# Refining a nanobody against O6-methylguanine-DNA methyltransferase

The target, O6-methylguanine-DNA methyltransferase from Gammaproteobacteria: MNEFTQSIYMNLAQIPKGRIISYGQLAKLAGYPNHSRHVGKTLAKLPKDTTLPWHRVVNSQGRISLSGDSFYKQKERLEKEGIAICENGKIMNFKQVIMQ

The starting nanobody (VHH): EVQLVESGGGVVQPGGSLRLSCAASGFTISSYFMYWYRQAAGIERELIARITPSGRILYVDSVKGRFTISRDNSENTMYLQMNSLRAEDTGLYYCAKFTLSPSPPRLELIWGQGTLVTVSS

Computed backbone of the complex, before any changes:
């Protein structure tokens, strides 16, 4: 596992329940502020049985960017944590739940 | 045995400087992600700085430009140089070794016991 992937996973693991972060913010916290797209690819490689909270990562516009079954899986997990999601994937209480 | 021992804390006036040390034993400090955290009374521990095995450094905004993380691999020791100290920097300062278990990936943490920094006039 390369240092980029470790940095992403370590910071991902620290996102609290009921909070969210953007791909760009996660990249910044990992020390790679210009690599937000690479974060998405790195999260996509997580095994299906992962306990890392990939569902707490959204795009900078406060929207779920995944599609198909992954969209609904992420939406359901966020809703269980008290994060309200519109049908189109937009976080309704974004300012209240986004990490700074 | 894996251990982290912080030292260098004390009482300083606002604007003063301190240098904290984190001596590691039982592992090679340059092989792991190493962190400085601090904890003020009644508040959760907060990240202040991190150094990676390759030497990549991150600071949180509140300390950027005032604090400098470094390490001396021959002494197996990490440092935090703290300049322009403010009252809000008062707290217990911890170093930590973070590792990620491989399957499934899970965060593992080892903490030192902390060193107290008090910034007061």
């Amino acid at each position: 596992m390369n240092e980029f992937t470790q940095s992403i996973y370590m910071n991902l693991a620290q996102i609290p329940k009921g909070r969210i972060i953007s791909y760009g913010q996660l990249a910044k916290l990992a020390g790679y502020p210009n690599h937000s797209r690479h974060v998405g690819k790195t999260l996509a490689k997580l095994p299906k049985d992962t306990t890392l909270p990939w569902h707490r990562v959204v795009n900078s516009q406060g929207r779920i960017s995944l599609s198909g079954d992954s969209f609904y899986k992420q939406k359901e997990r966020l809703e269980k944590e008290g994060i309200a999601i519109c049908e189109n994937g937009k976080i309704m209480n974004f300012k209240q739940v986004i990490m700074q | 045995e894996v251990q982290l021992v912080e030292s260098g804390g004390g009482v300083v006036q606002p604007g003063g400087s301190l240098r904290l040390s984190c001596a590691a034993s039982g592992f090679t400090i340059s092989s792991y992600f190493m962190y400085w955290y601090r904890q003020a009374a009644g508040i959760e521990r907060e990240l202040i700085a991190r150094i990676t095995p390759s030497g990549r450094i991150l600071y949180v905004d509140s300390v950027k430009g005032r604090f400098t993380i470094s390490r001396d691999n021959s002494e197996n020791t990490m440092y935090l140089q703290m300049n322009s100290l403010r009252a809000e920097d008062t707290g217990l300062y911890y170093c930590a070794k973070f590792t990620l278990s491989p399957s499934p990936p899970r965060l593992e943490l080892i903490w030192g016991q902390g060193t107290l920094v008090t910034v007061s006039s």

Residues are numbered sequentially along each chain, not by an antibody scheme. Nothing here has been measured: all structures and effects on binding are computed predictions.

The site combines a helical face of the target, running from Glu3 through Met10 to Gln14, with its N-terminal Met1, the stretch from Leu29 to Tyr32 and a loop from Leu46 to Leu52.

In the starting nanobody, Phe33 of CDR1 lies against that helical face, and framework Tyr37 hydrogen-bonds to target Gln14. CDR2 supplies hydrogen bonds to the target's Glu3 side chain and its backbone at Ala30 and Gly31. CDR3 adds nonpolar contacts through Phe98, Leu100, Pro105 and Leu107. Each candidate is made from the running best, initially this design, and compared with it.

## 1. Position 57

With leucine in place of Ile57, the candidate is expected to be about as strong a binder as the start. Neither side chain makes steady contact with the target from this CDR2 position, so the mutation only moves a branch point away from the interface. It is not kept.

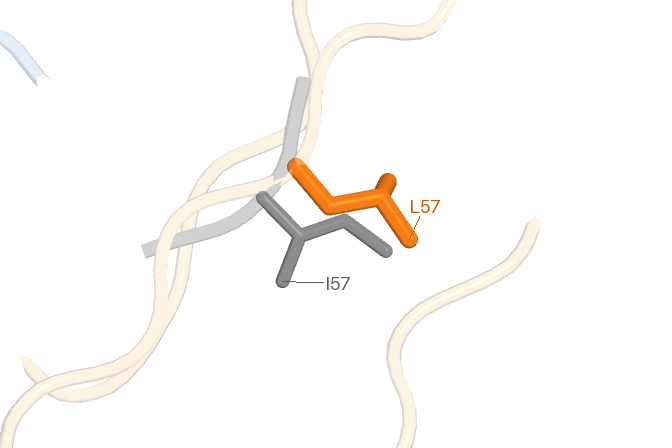
Leucine in place of Ile57, with the old side chain gray and the new one orange; target residues, blue in close-ups, are too distant to appear here. Here and below, any dashes link polar atoms that lie close in one sampled model; a bond that most other predictions lack is treated as absent in the text.

## 2. Positions 53 and 54

Histidine in place of Pro53 and arginine in place of Ser54 are expected to make a much weaker binder. In the starting CDR2, Pro53 grazes target Glu3 and Ser54 hydrogen-bonds to it. Arginine might seem a natural partner for that carboxylate, but the candidate cannot be placed reliably on the target. Crowding or a changed loop shape could be responsible, and both mutations are dropped.

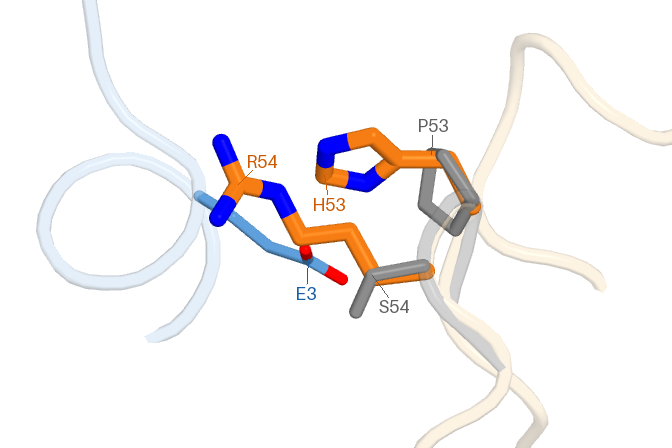
Histidine in place of Pro53 and arginine in place of Ser54, overlaid on the earlier pose beside target Glu3.

## 3. Positions 33 and 54

This candidate carries glutamine in place of Phe33 and glycine in place of Ser54, and is expected to be a far weaker binder. The Phe33 ring normally covers the target's Glu3, Gln6, Ser7 and Met10. Glutamine lacks that broad nonpolar face, while glycine removes the hydroxyl that bonds to target Glu3. No dependable complex emerges, and either loss could matter. The start remains the running best.

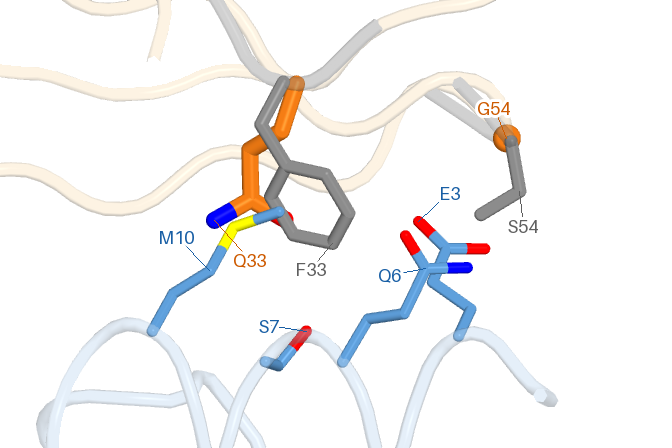
Glutamine in place of Phe33 and glycine in place of Ser54, laid onto the earlier pose with target Glu3, Gln6, Ser7 and Met10.

## 4. Positions 56 and 107

Phenylalanine in place of Arg56, with glutamate in place of Leu107, is expected to give a much weaker binder. Arg56 in CDR2 bonds to the backbone of target Gly31 and leans on target Tyr32, while Leu107 in CDR3 covers the target's Met10 and Ala13. Burying a charge on that nonpolar patch is plausibly costly, but the new arrangement is too uncertain to interpret. Neither mutation is retained.

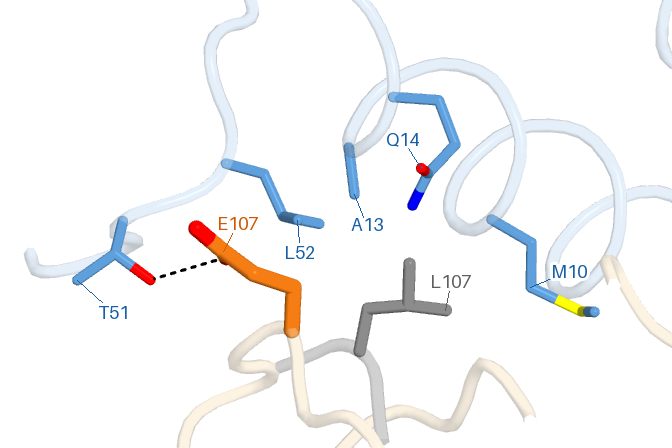
Glutamate in place of Leu107, near target Met10, Ala13 and Gln14.

## 5. Position 105

With methionine in place of Pro105, the nanobody is expected to be a much stronger binder. Proline at this CDR3 position rests on target Pro47, whereas methionine reaches the target's Met1 and Leu52, and the binder's Leu100 gives up its own contact with Met1. A long, flexible, nonpolar side chain appears to fit well between the target's N-terminus and its loop. This candidate becomes the running best.

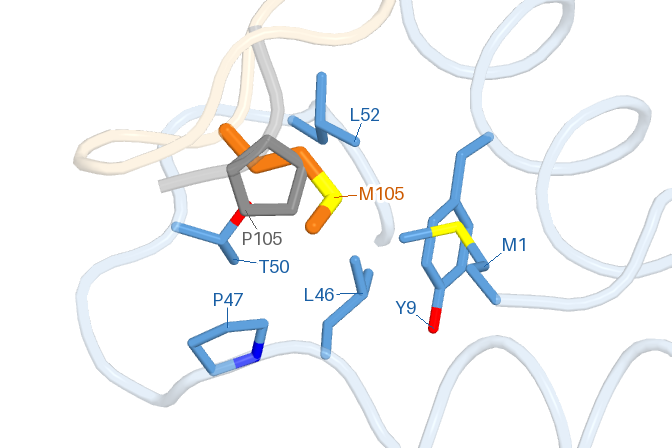
Methionine in place of Pro105, among target Met1, Tyr9, Pro47 and Leu52.

## 6. Position 57

Leucine in place of Ile57 returns, now alongside Met105, and the candidate is expected to be neither a stronger nor a weaker binder. As before, neither residue holds a lasting contact with the target, which probably explains the indifference. The running best keeps isoleucine.

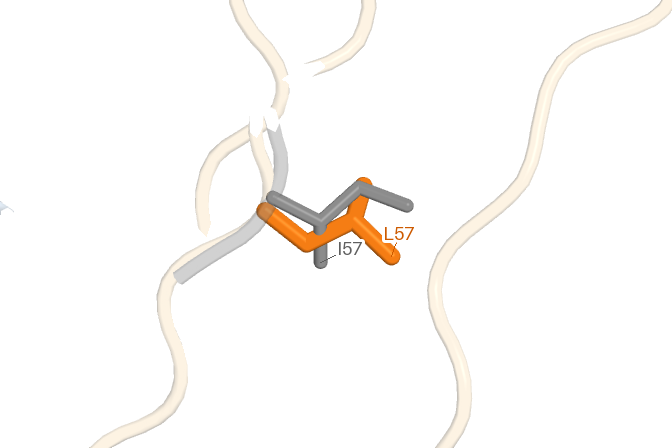
Leucine in place of Ile57, with no target residue near enough to draw.

## 7. Position 100

Isoleucine in place of Leu100 is expected to produce a far weaker binder. Leucine sits against the target's Gln6, Tyr9 and Met10, but isoleucine meets only its Met1. The disturbance spreads: binder Phe33 loses target Met10, and binder Met105 loses target Met1 and Leu52, although binder Tyr35 and Phe98 pick up helix contacts.

Branching next to the backbone seems to spoil the fit of CDR3, even though size and hydrophobicity hardly change. Leucine stays.

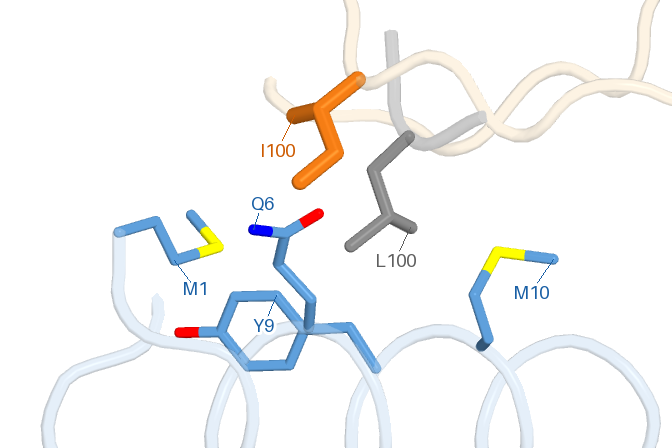
Isoleucine in place of Leu100, with target Met1, Gln6, Tyr9 and Met10.

## 8. Position 105

The candidate with phenylalanine in place of Met105 is expected to be a weaker binder. The ring leaves target Met1 but keeps Leu52 and adds the target's Tyr9, Leu46, Pro47 and Thr50, while its backbone hydrogen-bonds to that loop.

Meanwhile, binder Phe33 and Leu100 both lose target Met10, and Leu100 also loses target Gln6. The gains, including some new helix contacts elsewhere, apparently fail to repay this disturbed packing. Methionine is kept.

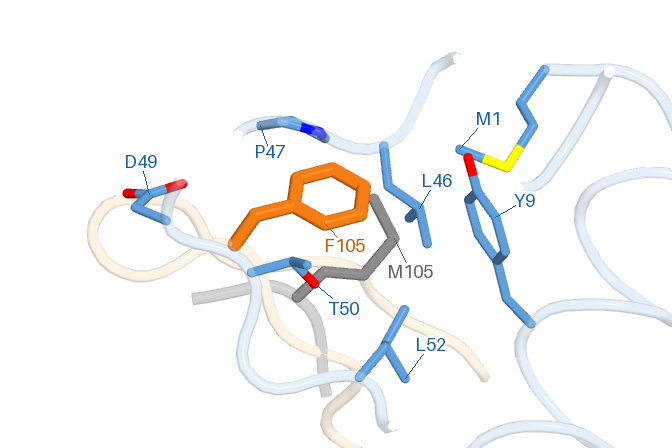
Phenylalanine in place of Met105, beside target Tyr9, Leu46, Pro47, Thr50 and Leu52.

## 9. Positions 100 and 105

Histidine in place of Leu100 comes with glutamate in place of Met105, and the result is expected to be a much weaker binder. The original side chains cover the target helix and the target's Met1 and Leu52. Both replacements are more polar and probably suit those surfaces poorly, though there is no trustworthy pose to show how. The pair is discarded.

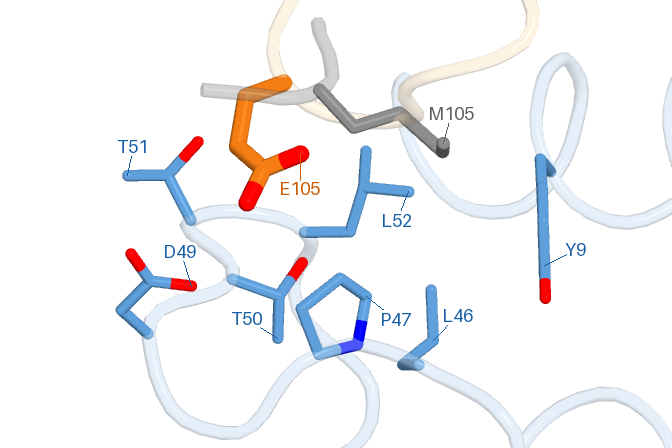
Glutamate in place of Met105, near target Tyr9, Pro47, Asp49 and Leu52.

## 10. Positions 103 and 109

Arginine in place of Ser103 and isoleucine in place of Leu109 are expected to make a stronger binder. Neither original CDR3 residue touches the target steadily. Arg103 now just brushes target Asp49, while Ile109 remains out of contact.

Attraction between opposite charges may help, but so faint a contact explains little, and neither mutation can be credited alone. Both join Met105 in the new running best.

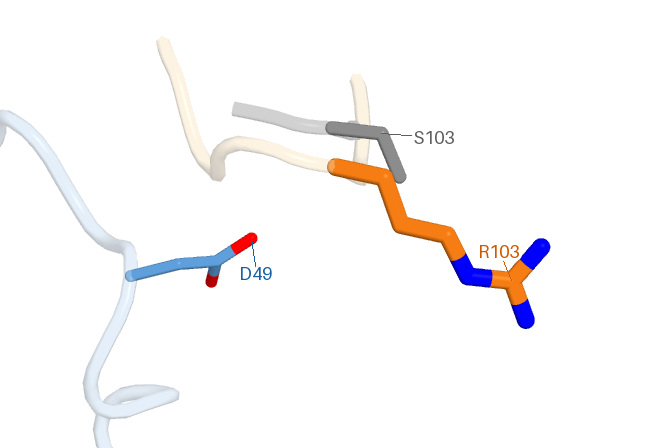
Arginine in place of Ser103, with target Asp49.

## 11. Positions 35 and 54

With alanine in place of both Tyr35 and Ser54, the candidate is expected to be a far weaker binder. Tyr35 in CDR1 skims target Met10, which alanine does not reach. Ala54 keeps a backbone hydrogen bond to target Glu3 but loses the side-chain bond, and binder Leu107 slips off target Gln14. The missing serine hydroxyl or the space left by the ring could each contribute. Neither mutation goes forward.

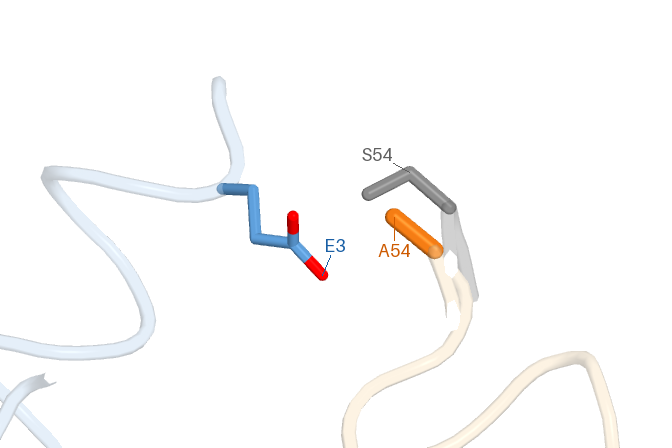
Alanine in place of Ser54, beside target Glu3.

## 12. Positions 29 and 105

Phenylalanine in place of Ile29, together with proline in place of Met105, is expected to yield a much weaker binder. Ile29 in CDR1 has no steady target contact, but Met105 by now touches the target's Met1, Pro47 and Leu52 and bonds through its backbone to target Thr50.

The candidate has no reliable pose. Undoing the gain of candidate 5 is a likely cause, although the new ring may also disturb CDR1. The running best stands.

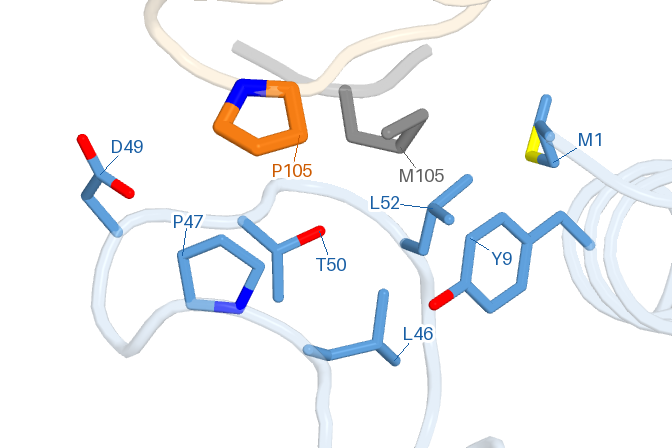
Proline in place of Met105, among target Met1, Pro47, Thr50 and Leu52.

## 13. Position 100

Given glycine in place of Leu100, the nanobody is expected to be a far weaker binder. This position's contacts with the target's Gln6, Tyr9 and Met10 vanish, and binder Pro104 and Leu107 lose touch with target Thr51 and Gln14, respectively. This single mutation suggests that leucine both fills space against the helix and steadies CDR3. It is rejected.

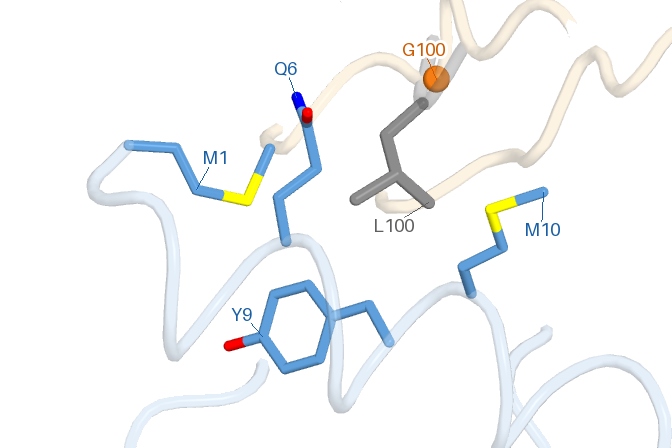
Glycine in place of Leu100, facing target Met1, Gln6, Tyr9 and Met10.

## 14. Positions 56 and 99

Leucine in place of Arg56 and isoleucine in place of Thr99 leave a candidate expected to be a binder of similar strength. Leu56 still lies against target Tyr32 but lacks arginine's hydrogen bonds to that residue and to the target's Gly31 backbone. Position 99 in CDR3 only grazes target Met10 either way.

Those hydrogen bonds seem dispensable, unless the mutations offset each other. The running best is unchanged.

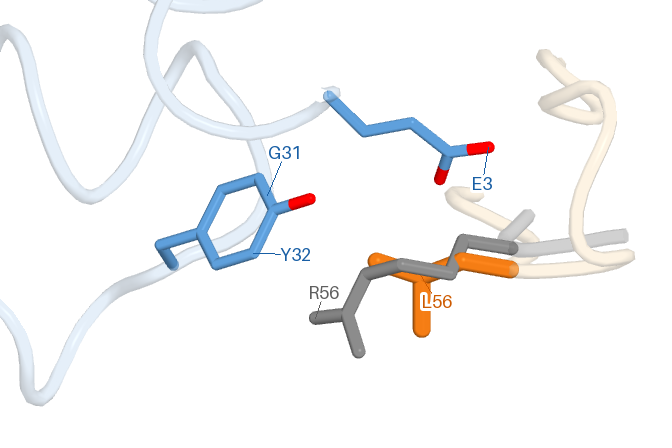
Leucine in place of Arg56, with target Glu3, Gly31 and Tyr32.

## 15. Positions 33 and 50

This candidate has arginine in place of Phe33 and alanine in place of Arg50, and is expected to be a much weaker binder. Arg33 touches the target's Ser7 and Met10 and hydrogen-bonds to the serine, but no longer covers target Glu3 and Gln6. Ala50 in CDR2 gives up the bond to the target's Ala30 backbone.

A new salt bridge between binder Asp61 and target Lys28 apparently cannot compensate. Both mutations are set aside.

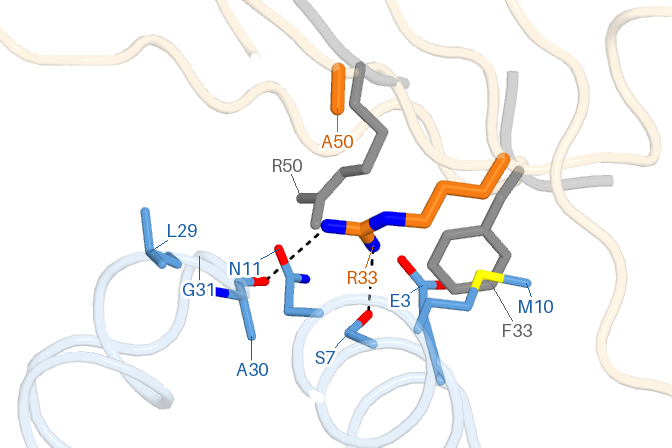
Arginine in place of Phe33 and alanine in place of Arg50, near target Glu3, Ser7, Met10 and Ala30.

## 16. Positions 35 and 100

Glutamine in place of Tyr35, paired with arginine in place of Leu100, is expected to give a far weaker binder. Gln35 makes fuller contact with target Met10 than tyrosine does. Arg100, however, leaves the helix for target Met1, which binder Met105 loses. The resemblance to candidate 7 points to position 100, without ruling out position 35. Neither mutation is kept.

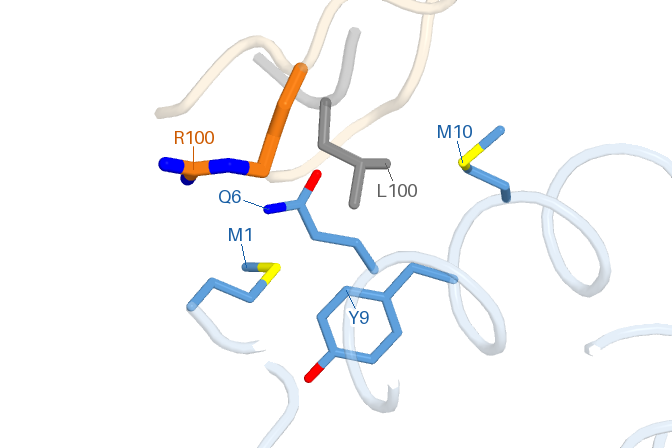
Arginine in place of Leu100, with target Met1, Gln6, Tyr9 and Met10.

## 17. Positions 100 and 103

With tryptophan in place of Leu100 and isoleucine in place of Arg103, the candidate is expected to be a weaker binder. Tryptophan keeps the target's Tyr9 and Met10, loses Gln6 and reaches Met1 and Leu52, while binder Met105 loses target Met1. Ile103 lacks arginine's light touch on target Asp49.

Retaining some helix packing may explain why the setback is smaller than with other replacements of Leu100, though the paired mutation clouds the comparison. The running best stays.

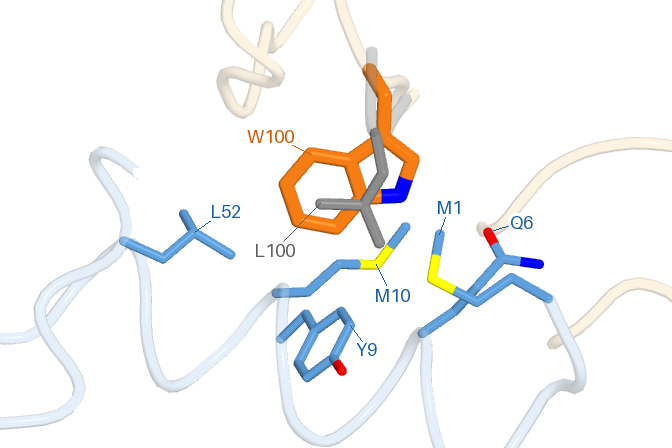
Tryptophan in place of Leu100, among target Met1, Gln6, Tyr9, Met10 and Leu52.

## 18. Position 52

Arginine in place of Thr52 is expected to make a much weaker binder. Threonine in this CDR2 position hydrogen-bonds to target Glu3. Arginine forms a salt bridge there and also bonds to the target's Tyr32 and Ala30 backbone.

However, binder Arg56 loses its bond to target Gly31 and its packing against target Tyr32, and binder Leu107 leaves target Gln14. Crowding or the cost of burying a charge may outweigh the gains, but the contacts alone do not explain so large a drop. Threonine remains.

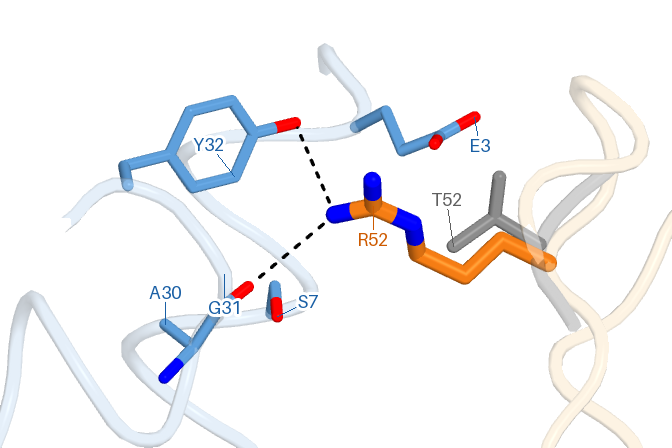
Arginine in place of Thr52, beside target Glu3, Ala30, Gly31 and Tyr32.

## What this target wants from a binder

The overall best is candidate 10, with methionine in place of Pro105, arginine in place of Ser103 and isoleucine in place of Leu109. It is expected to be a much stronger binder than the start, and its interface is predicted with confidence.

Its sequence: EVQLVESGGGVVQPGGSLRLSCAASGFTISSYFMYWYRQAAGIERELIARITPSGRILYVDSVKGRFTISRDNSENTMYLQMNSLRAEDTGLYYCAKFTLSPRPMRLEIIWGQGTLVTVSS

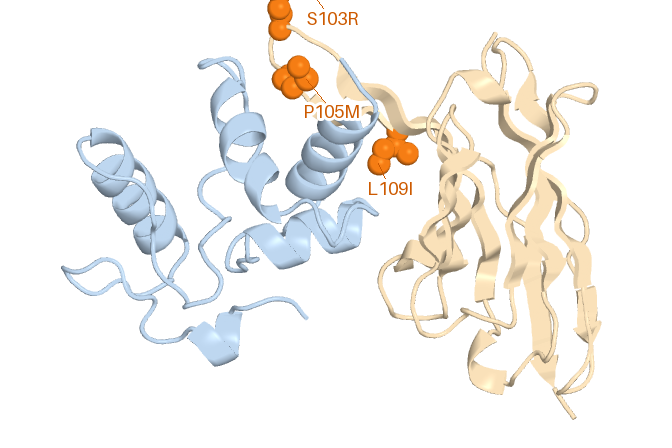
The final complex, with the target pale blue, the nanobody pale orange and the side chains that differ from the start as orange spheres.

The predictions favor well-fitted nonpolar side chains around target Met10, supplied by the binder's Phe33, Phe98, Leu100 and Leu107. The evidence is clearest for leucine at 100, where isoleucine or glycine alone is very costly. At binder position 105, they favor flexible methionine, reaching the target's Met1 and Leu52, over proline or phenylalanine.

In CDR2, the favored design meets target Glu3 with the small hydroxyl side chains of Thr52 and Ser54, although Ser54 is only ever mutated alongside another residue. Binder Tyr37 and Arg50 add hydrogen bonds to target Gln14 and Ala30. Binder positions 56 and 57 appear to tolerate leucine, and Arg103 and Ile109 are favored as a pair.

The predictions argue against putting charged or polar groups on the nonpolar patches, stripping away side chains that cover the helix, and adding bulky residues that win new contacts at their neighbors' expense.